# Designing a minibinder against a thioredoxin-dependent peroxiredoxin

The surface covered on this Actinomycetes thioredoxin-dependent peroxiredoxin centers on an exposed β-strand edge, flanked by the N-terminal loop, a glycine-rich loop and the C-terminal helix. The binder is a 92-residue miniprotein. All structures and binding effects here come from computation, and none is an experimental measurement.

Target sequence: MPLLNPGDRFPSLTVPSLGGGSLALPDPLQGHFGIILYYRGHWCPYCNAQLRAFQRAQETLNGLDAKVVALTVEDEATTRALADKHGLTFPLGHSVDADEIAAATGAFVNQDPKYLQSTGFVLDGDGKVVVSVYSSGAIGRLVPEDVTGMIRYIREHAAG

Starting binder: GREEREFKNAREFEKYLKELFGEVEEIEDDIEDLTIKLFDEDGEVIVIMIFEKELENGEIYKEIRKEKVSKEDLKEILKELKRFLKRLRELR

The two are predicted to dock like this:
């Protein structure tokens, strides 16, 4: 499947949202920098650490006009438990179809059991990719330090 | 304006950036199996980092990072690369 390159528009993806309804990506991120995270599952210590780190970074990201969403194949109950465990306040998509997400965005998929491997995107305010990170395993992922650093550089050059 | 450059490791990339900017962040660690590609287009640069390694358990680990930056910010990629290299050192 083709990977998303910088400059590509992020495809339209609609997934169930924690708490009810749906997330129609990238719509809720439009007009802001957008951070989209695919994570492997609640059982992955690197995923737990990443989600906690992005939660801790929320005030910094808000100051940069940047919004986070994360997606997982796990069901709503499992996703709710993870969100409660870490006090996550950003939107979470659950019960996603890994093959559909991979076909649209190029993410690696573990087949048995089926789940999305760690994948990350930073979008500009028009929904165009600025950063894409694809990993076939546990370690590789977006981290807040890289994202906030990148967004600061972009904003500094836009200002002037 | 479709210049393409490829670097076989982090030290080659650092050396190139030193030639362009003079003083840059120094890479303290380097790893095998890392390729860095630059595509220069109209004042912006697309940086692609590709890592692929067979792990001790026989699985192939692959990581691809793609980023668009201004030419002025290209030297700042070394900070991200240093963090990337630290994480890759955890792989076995």
């Amino acid at each position: 499947m083709p990977l998303l390159n910088p400059g590509d528009r992020f495809p339209s993806l609609t997934v169930p949202s924690l708490g009810g309804g749906s997330l129609a990506l990238p719509d809720p991120l439009q007009g802001h920098f957008g951070i989209i995270l695919y994570y492997r599952g609640h059982w992955c210590p690197y995923c737990n650490a990443q989600l906690r780190a992005f939660q801790r970074a929320q005030e910094t990201l808000n100051g940069l006009d940047a919004k986070v969403v994360a997606l997982t194949v796990e069901d709503e109950a499992t996703t709710r438990a993870l969100a409660d465990k870490h006090g996550l306040t950003f939107p979470l998509g659950h019960s996603v179809d890994a093959d559909e997400i991979a076909a649209a965005t190029g993410a690696f998929v573990n087949q048995d059991p089926k789940y999305l491997q760690s994948t990350g995107f930073v979008l500009d305010g028009d929904g165009k990719v600025v950063v894409s990170v694809y990993s076939s395993g546990a370690i590789g992922r977006l981290v807040p330090e890289d994202v906030t650093g990148m967004i600061r550089y972009i904003r500094e050059h836009a200002a002037g | 304006g479709r210049e393409e450059r490829e670097f076989k490791n982090a030290r080659e990339f650092e050396k190139y950036l030193k030639e362009l900017f003079g003083e840059v962040e120094e890479i303290e660690d380097d790893i095998e199996d890392l390729t860095i590609k630059l595509f220069d287009e109209d004042g912006e640069v697309i940086v692609i980092m590709i890592f692929e390694k067979e792990l001790e358990n026989g699985e192939i680990y692959k990581e691809i990072r793609k980023e668009k930056v201004s030419k002025e910010d290209l030297k700042e990629i070394l900070k991200e690369l240093k963090r990337f290299l630290k994480r890759l050192r955890e792989l076995r």

The binder's fourth strand pairs with the target's Val130–Ser136 segment, while its second helix lies against the target's C-terminal helix. Each design is made from, and compared with, the best so far, called the template. Mutated residues always belong to the binder, and their contact partners to the target.

## The strand edge and its neighbors

Lys66 packs against Leu3, Asn5 and Pro6, hydrogen-bonds to Asn5 and pairs its backbone with Ser132. Val69 rests on Met150, Glu72 grazes His157, and Arg87 brushes the Ile139–Asp146 region. What does p.Lys66Phe/p.Val69Leu/p.Glu72Thr/p.Arg87Asn do?

Prediction: Binding is predicted to weaken greatly. The binder shifts, Phe66 lands on Met150, and the other three new residues find no steady partner. Losing the polar link to the N-terminal loop may contribute.

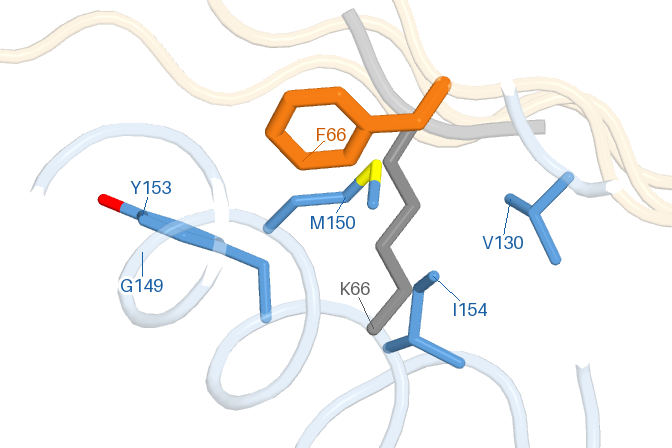
p.Lys66Phe near Val130 and Met150, with the old binder overlaid on the new pose; in close-ups the old side chain is gray, the new one orange and the target blue. Only one of the repeated predictions is pictured each time, with dashes for its possible hydrogen bonds; the text goes by what most predictions agree on, which may be fewer bonds.

Lys62 lies against Phe108 and bonds through its backbone to Ser136, Glu90 skims Tyr46 and Ile139, and Leu91 touches Ile139. How does p.Lys62Tyr/p.Glu90Arg/p.Leu91Ile fare?

Prediction: It is far inferior by the score. The model cannot place the binder reliably, so no contacts explain the loss.

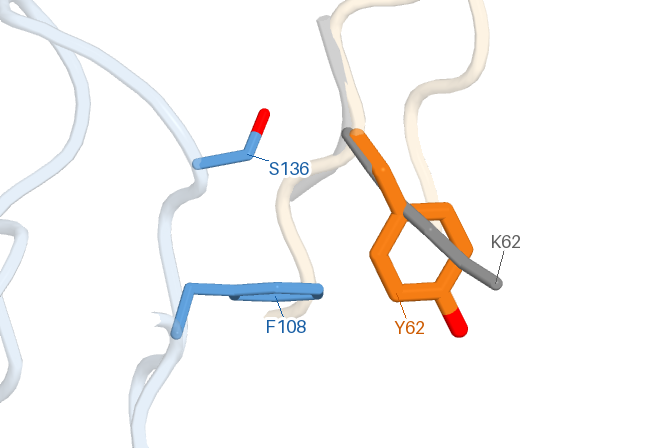
p.Lys62Tyr beside Phe108 and Ser136, overlaid on the template's pose.

Tyr61 covers Ser136 and Gly137 and hydrogen-bonds to Ser135 and the Gly140 backbone. Glu67 contacts Val131 and Met150, Lys79 grazes Tyr153, and Arg83 lies against Glu145 and forms a salt bridge with Asp146. What follows from p.Tyr61Gln/p.Glu67His/p.Lys79Gln/p.Arg83Leu?

Prediction: Predicted affinity falls steeply. His67 keeps both contacts, but Gln61 hardly reaches the loop, Gln79 has no steady partner and Leu83 cannot form the salt bridge. Binder Lys68 also loses its pairing with Val130. The missing ring and positive charge are plausible causes.

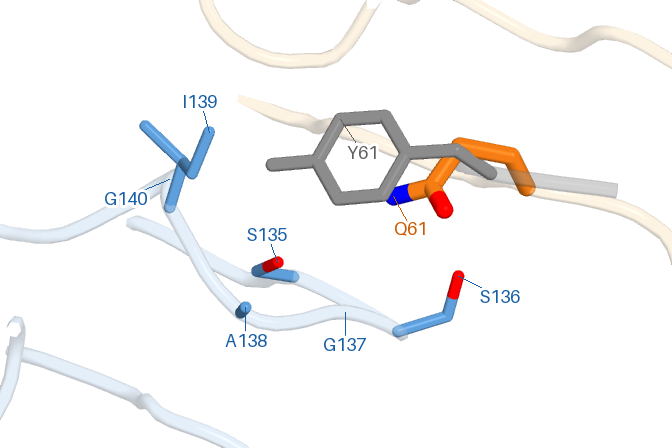
p.Tyr61Gln beside the Ser135–Gly140 segment.

Glu63 rests on Gly140, and Arg65 packs against Val133 and hydrogen-bonds to the Arg141 backbone. Lys66 meets the N-terminal loop, and Lys79 skims Tyr153. What is the effect of p.Glu63Leu/p.Arg65Thr/p.Lys66Ile/p.Lys79Met?

Prediction: The set is expected to reduce affinity sharply. In the new pose, Thr65 sits on Val131 and Ile66 pairs with Val130 instead of Ser132, suggesting that the strand has slipped by two residues. Backbone hydrogen bonds can form in several alignments, so the original side chains probably help select one.

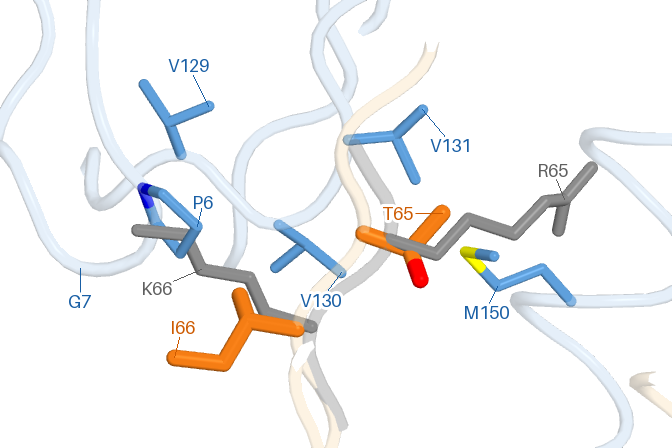
p.Arg65Thr/p.Lys66Ile near Pro6, Val130 and Val131, with the old binder overlaid on the new pose.

## The helix face around Asp146 and Tyr153

Glu67 lies against Val131 and Met150, Glu80 against Asp146, and Leu91 against Ile139. Where does p.Glu67Arg/p.Glu80Lys/p.Leu91Met rank?

Prediction: It is about level by the score, and the template stays. Lys80 gains a salt bridge with Asp146, but Arg67 keeps only Met150, Met91 loses Ile139, and binder Glu76 leaves Tyr153. Gains and losses may cancel.

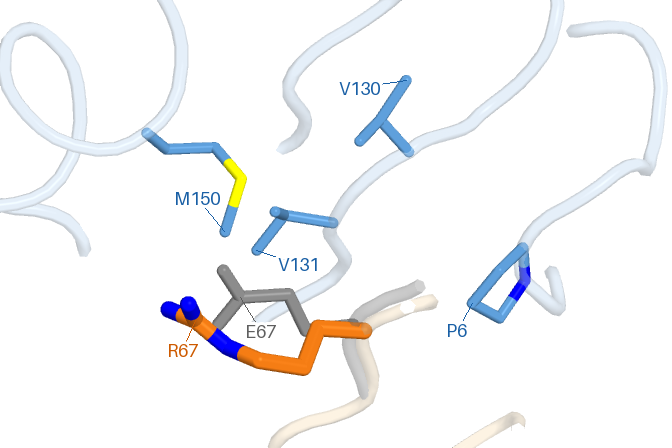
p.Glu67Arg near Val131 and Met150.

Lys66 bonds to Asn5 and Glu80 touches Asp146, while Glu72 and Arg87 only brush the target. What comes of p.Lys66Glu/p.Glu72Ala/p.Glu80Phe/p.Arg87Leu?

Prediction: Predicted binding weakens severely, with no dependable pose. The set removes two positive charges and reverses one of them, which may suit this surface poorly, but no contacts confirm that.

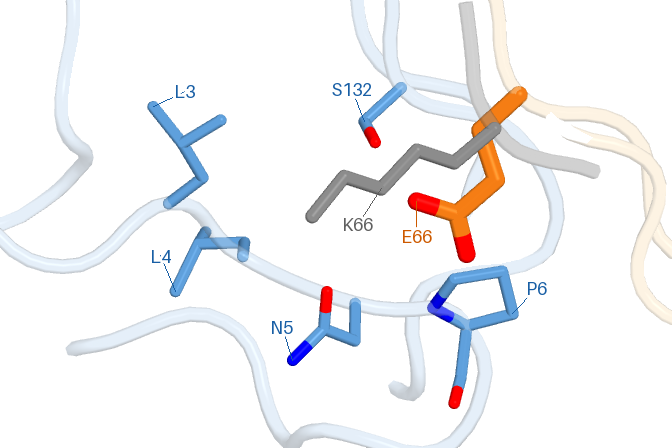
p.Lys66Glu beside Leu3–Pro6 and Ser132, overlaid on the template's pose.

Asp73 contacts Tyr153 and hydrogen-bonds to His157. Ile60 just reaches Ser136, and Glu90 skims Tyr46 and Ile139. How does p.Ile60Pro/p.Asp73Ser/p.Glu90Asp compare?

Prediction: Predicted affinity is essentially unchanged, and the template is kept. Pro60 still grazes Ser136, Ser73 keeps Tyr153 without the His157 bond, and Asp90 has no steady contact. The lost peripheral interactions seem to matter little.

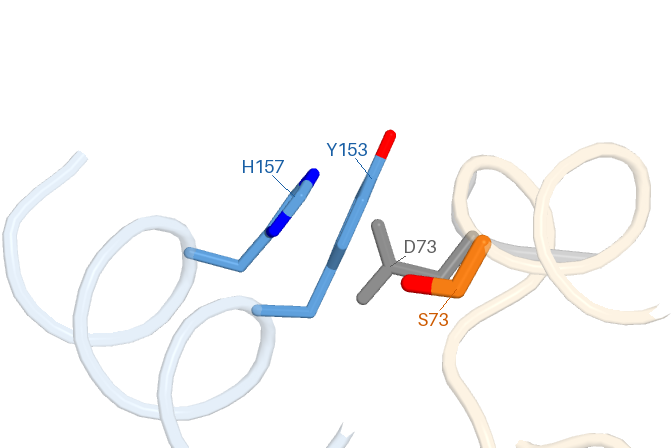
p.Asp73Ser beside Tyr153 and His157.

## The middle of the paired strand

Glu63, Arg65 and Lys66 touch Gly140, Val133 and the N-terminal loop, respectively, while Glu76 packs against and hydrogen-bonds to Tyr153. What happens with p.Glu63Leu/p.Arg65Leu/p.Lys66Leu/p.Glu76Val?

Prediction: The design is far inferior by the score. Leu63 moves to Val133, Leu65 to Met150, and Leu66 pairs with Val130, while Val76 scarcely meets Tyr153. The strand appears to slip again, perhaps because leucines lack the polar groups that specify its alignment.

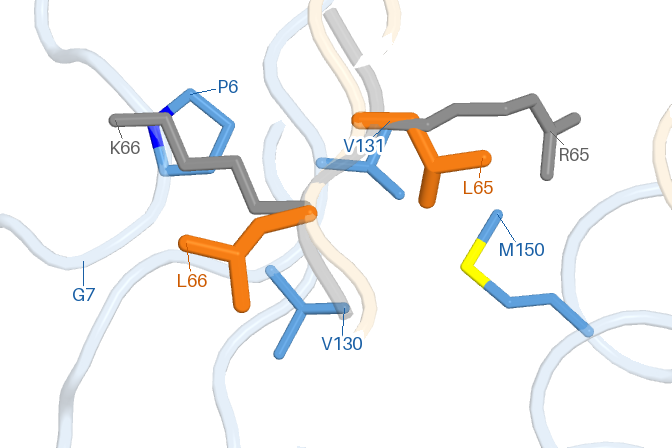
p.Arg65Leu/p.Lys66Leu near Pro6, Val130 and Met150, with the old binder overlaid on the new pose.

Lys62 contacts Phe108 and Ser136, and Arg65 contacts Val133 and Arg141. Glu72 and Lys79 skim the target helix. What does p.Lys62Leu/p.Arg65Phe/p.Glu72Thr/p.Lys79Ile bring?

Prediction: A large fall in affinity is predicted, and the binder's placement is uncertain. Phenylalanine cannot make arginine's side-chain hydrogen bond, though that is only one possible cause.

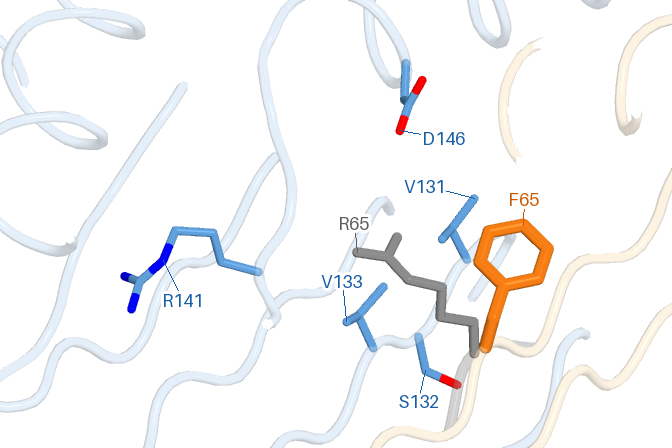
p.Arg65Phe near Val133, Arg141 and Asp146, overlaid on the template's pose.

Arg65 reaches the Arg141 backbone, Val69 rests on Met150, Arg83 pairs with Asp146, and Glu90 grazes Tyr46. How does p.Arg65Asn/p.Val69Leu/p.Arg83His/p.Glu90Ile perform?

Prediction: It is predicted to weaken binding greatly, and no reliable complex emerges. Both arginines give way to shorter, largely uncharged residues, so reach and charge may matter beyond polarity alone.

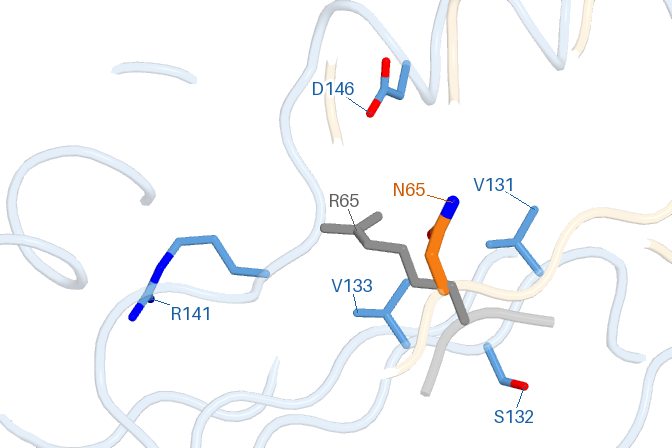
p.Arg65Asn near Val133, Arg141 and Asp146, overlaid on the template's pose.

Ile46, on the binder's third strand, touches Pro6. Glu63 touches Gly140, and Glu67 touches Val131 and Met150. What results from p.Ile46Thr/p.Glu63Lys/p.Glu67Asp?

Prediction: Predicted affinity falls. The binder sits differently, with Thr46 off Pro6, Lys63 on Val133, and Asp67 only brushing Tyr153 and Ile154. Reduced nonpolar packing at positions 46 and 67 may be involved.

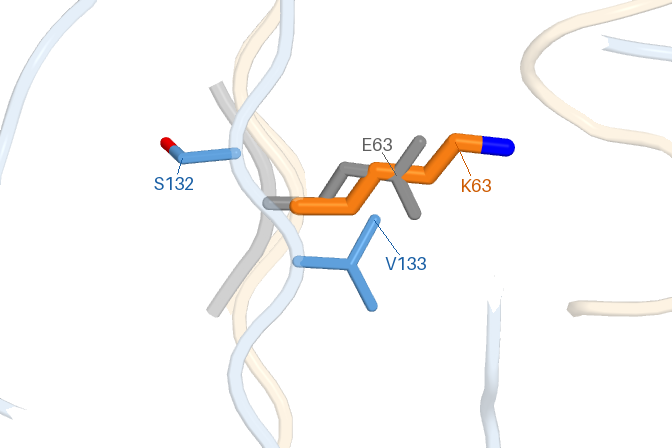
p.Glu63Lys near Ser132 and Val133, with the old binder overlaid on the new pose.

Lys66 bonds to Asn5, and Lys68 touches Pro6 and pairs with Val130. Glu76 bonds to Tyr153, and Arg87 brushes Ile139 and its neighbors. What is the outcome of p.Lys66Gln/p.Lys68Leu/p.Glu76Phe/p.Arg87Gln?

Prediction: This set is expected to enhance affinity, and all four mutations enter the template. Gln66 keeps the Ser132 pairing and hydrogen-bonds to Asn5, Ser132 and the Leu4 backbone. Its amide can both donate and accept hydrogen bonds, which may suit this site. Leu68 retains the Val130 pairing, Phe76 covers Gly149, Met150 and Tyr153, and Gln87 rests on Ile139. The credit cannot be divided among them.

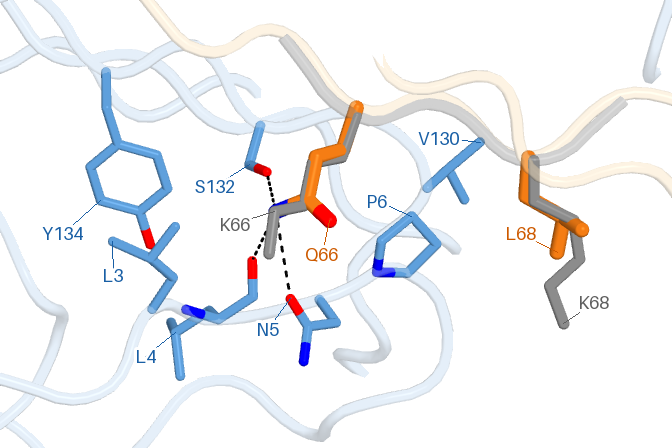
p.Lys66Gln/p.Lys68Leu beside Leu4, Asn5, Pro6, Val130 and Ser132.

## The loops flanking the strand

Glu63 lies against Gly140, whereas Phe21 and Asp33 have no steady target contact. How does p.Phe21Tyr/p.Asp33Gly/p.Glu63Ala compare with the updated template?

Prediction: It is superior by the score, and all three mutations are carried forward. Ala63 lightly touches Tyr134, Ser135 and Ile139. Binder Tyr61 trades its earlier hydrogen bonds for bonds to the backbones of Gly137, Ala138 and Ile139, and binder Arg65 releases Arg141. A smaller residue at 63 may let the loop settle differently, although Tyr21 and Gly33, still without steady contacts, could act through the binder's fold.

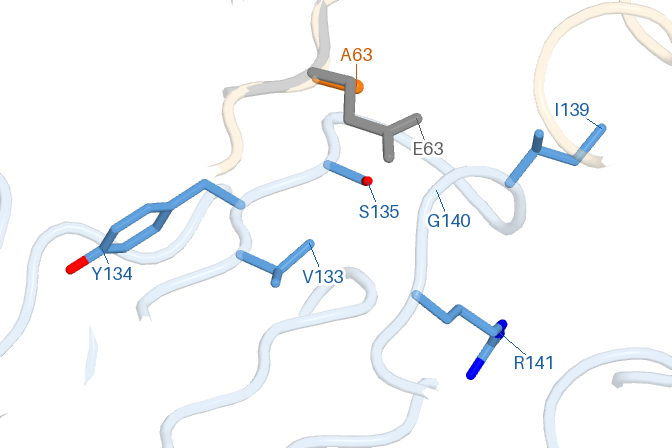
p.Glu63Ala near Tyr134, Ser135, Ile139 and Gly140.

Ala63 skims the loop, Arg65 and Arg83 now both form salt bridges with Asp146, and Gln87 hydrogen-bonds to the Gly140 and Arg141 backbones. What does p.Ala63Gly/p.Arg65Lys/p.Arg83Met/p.Gln87Arg do?

Prediction: Predicted affinity drops sharply, leaving no trustworthy pose to inspect. Glycine may loosen the strand, and neither lysine nor methionine reproduces arginine's broad, hydrogen-bonding tip.

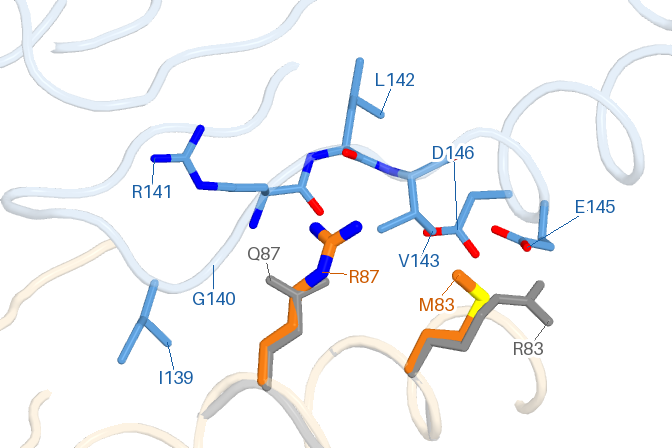
p.Arg83Met/p.Gln87Arg near Gly140, Arg141, Glu145 and Asp146, overlaid on the template's pose.

Ile46 touches Pro6, Glu67 touches Val131, Lys79 grazes Tyr153, and Arg83 meets Glu145 and Asp146. What follows from p.Ile46Val/p.Glu67Ala/p.Lys79Arg/p.Arg83Ala?

Prediction: Binding is predicted to weaken. Val46 keeps Pro6 and Arg79 reaches Gly149, but both alanines make only glancing contact, and binder Phe84 and Gln87 no longer pack against Gly140. Losing the salt bridge may loosen the binder's helix.

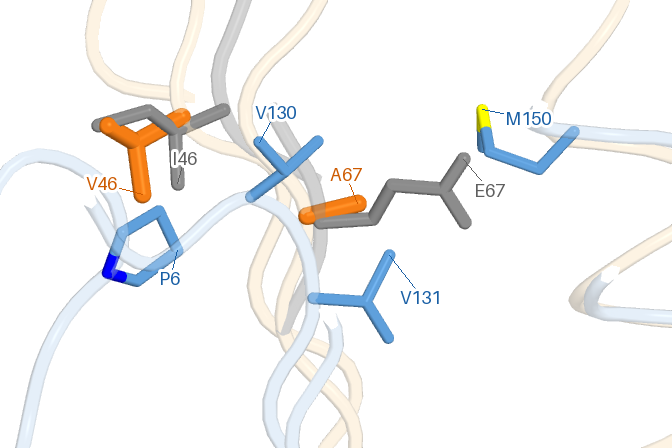
p.Ile46Val/p.Glu67Ala near Pro6, Val130 and Val131.

Ile60 brushes Ser136, Gln66 bonds to Leu4, Asn5 and Ser132, and Leu68 pairs with Val130. How does p.Ile60Met/p.Gln66Val/p.Leu68Phe fare?

Prediction: It is expected to reduce affinity greatly, and the model finds no convincing placement. Valine cannot make glutamine's side-chain hydrogen bonds, a possible cause consistent with the other nonpolar replacements here.

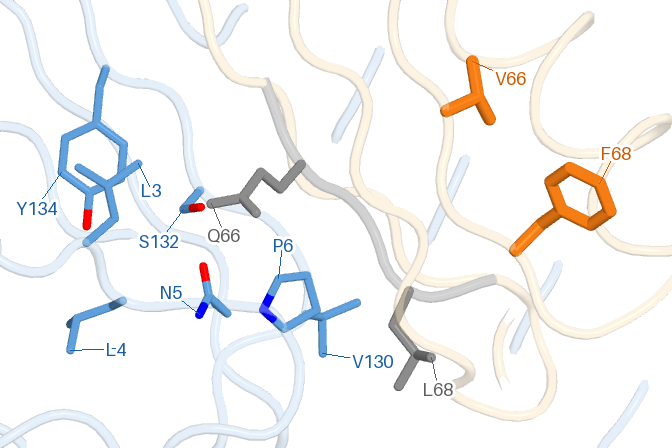
p.Gln66Val/p.Leu68Phe near Leu4, Asn5, Val130 and Ser132, overlaid on the template's pose.

## The interface as a whole

The best design carries p.Phe21Tyr/p.Asp33Gly/p.Glu63Ala/p.Lys66Gln/p.Lys68Leu/p.Glu76Phe/p.Arg87Gln. It is far superior to the starting binder by the score, and its interface is modelled with confidence.

Final binder: GREEREFKNAREFEKYLKELYGEVEEIEDDIEGLTIKLFDEDGEVIVIMIFEKELENGEIYKAIRQELVSKEDLKFILKELKRFLKQLRELR

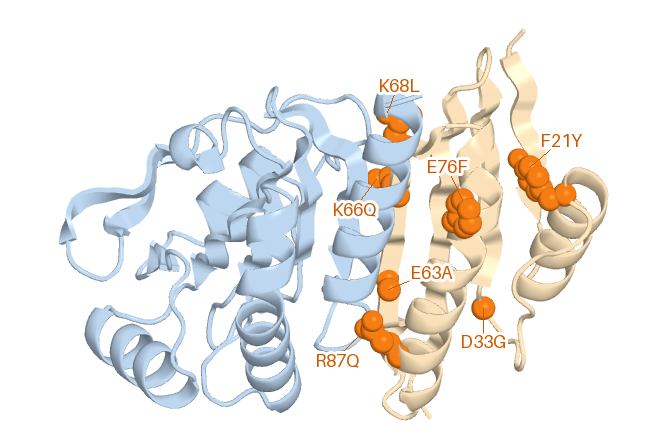
The final complex, with the target pale blue, the binder pale orange and side chains that differ from the start as orange spheres.

The predictions favor a binder strand whose residues 62, 64, 66 and 68 pair with target Ser136, Tyr134, Ser132 and Val130. Along it, they favor tyrosine at 61 against the glycine-rich loop, lysine at 62 by Phe108, alanine at 63, glutamine at 66 for the N-terminal loop, and a long side chain at 67. Binder Arg65 and Arg83 converge on target Asp146, and every design replacing either ranks lower. On the binder's helix, the favored residues are phenylalanine at 76 against Tyr153 and glutamine at 87 for the loop backbone, while positions 60 and 73 appear more tolerant.

The predictions disfavor nonpolar residues at 65 or 66, glutamate at 66, and leucine, lysine or glycine at 63. Because the mutations always come in groups, these preferences are inferences. Together they point to a strand with polar side chains that fix its alignment, backed by aromatic packing on the target's loop and helix.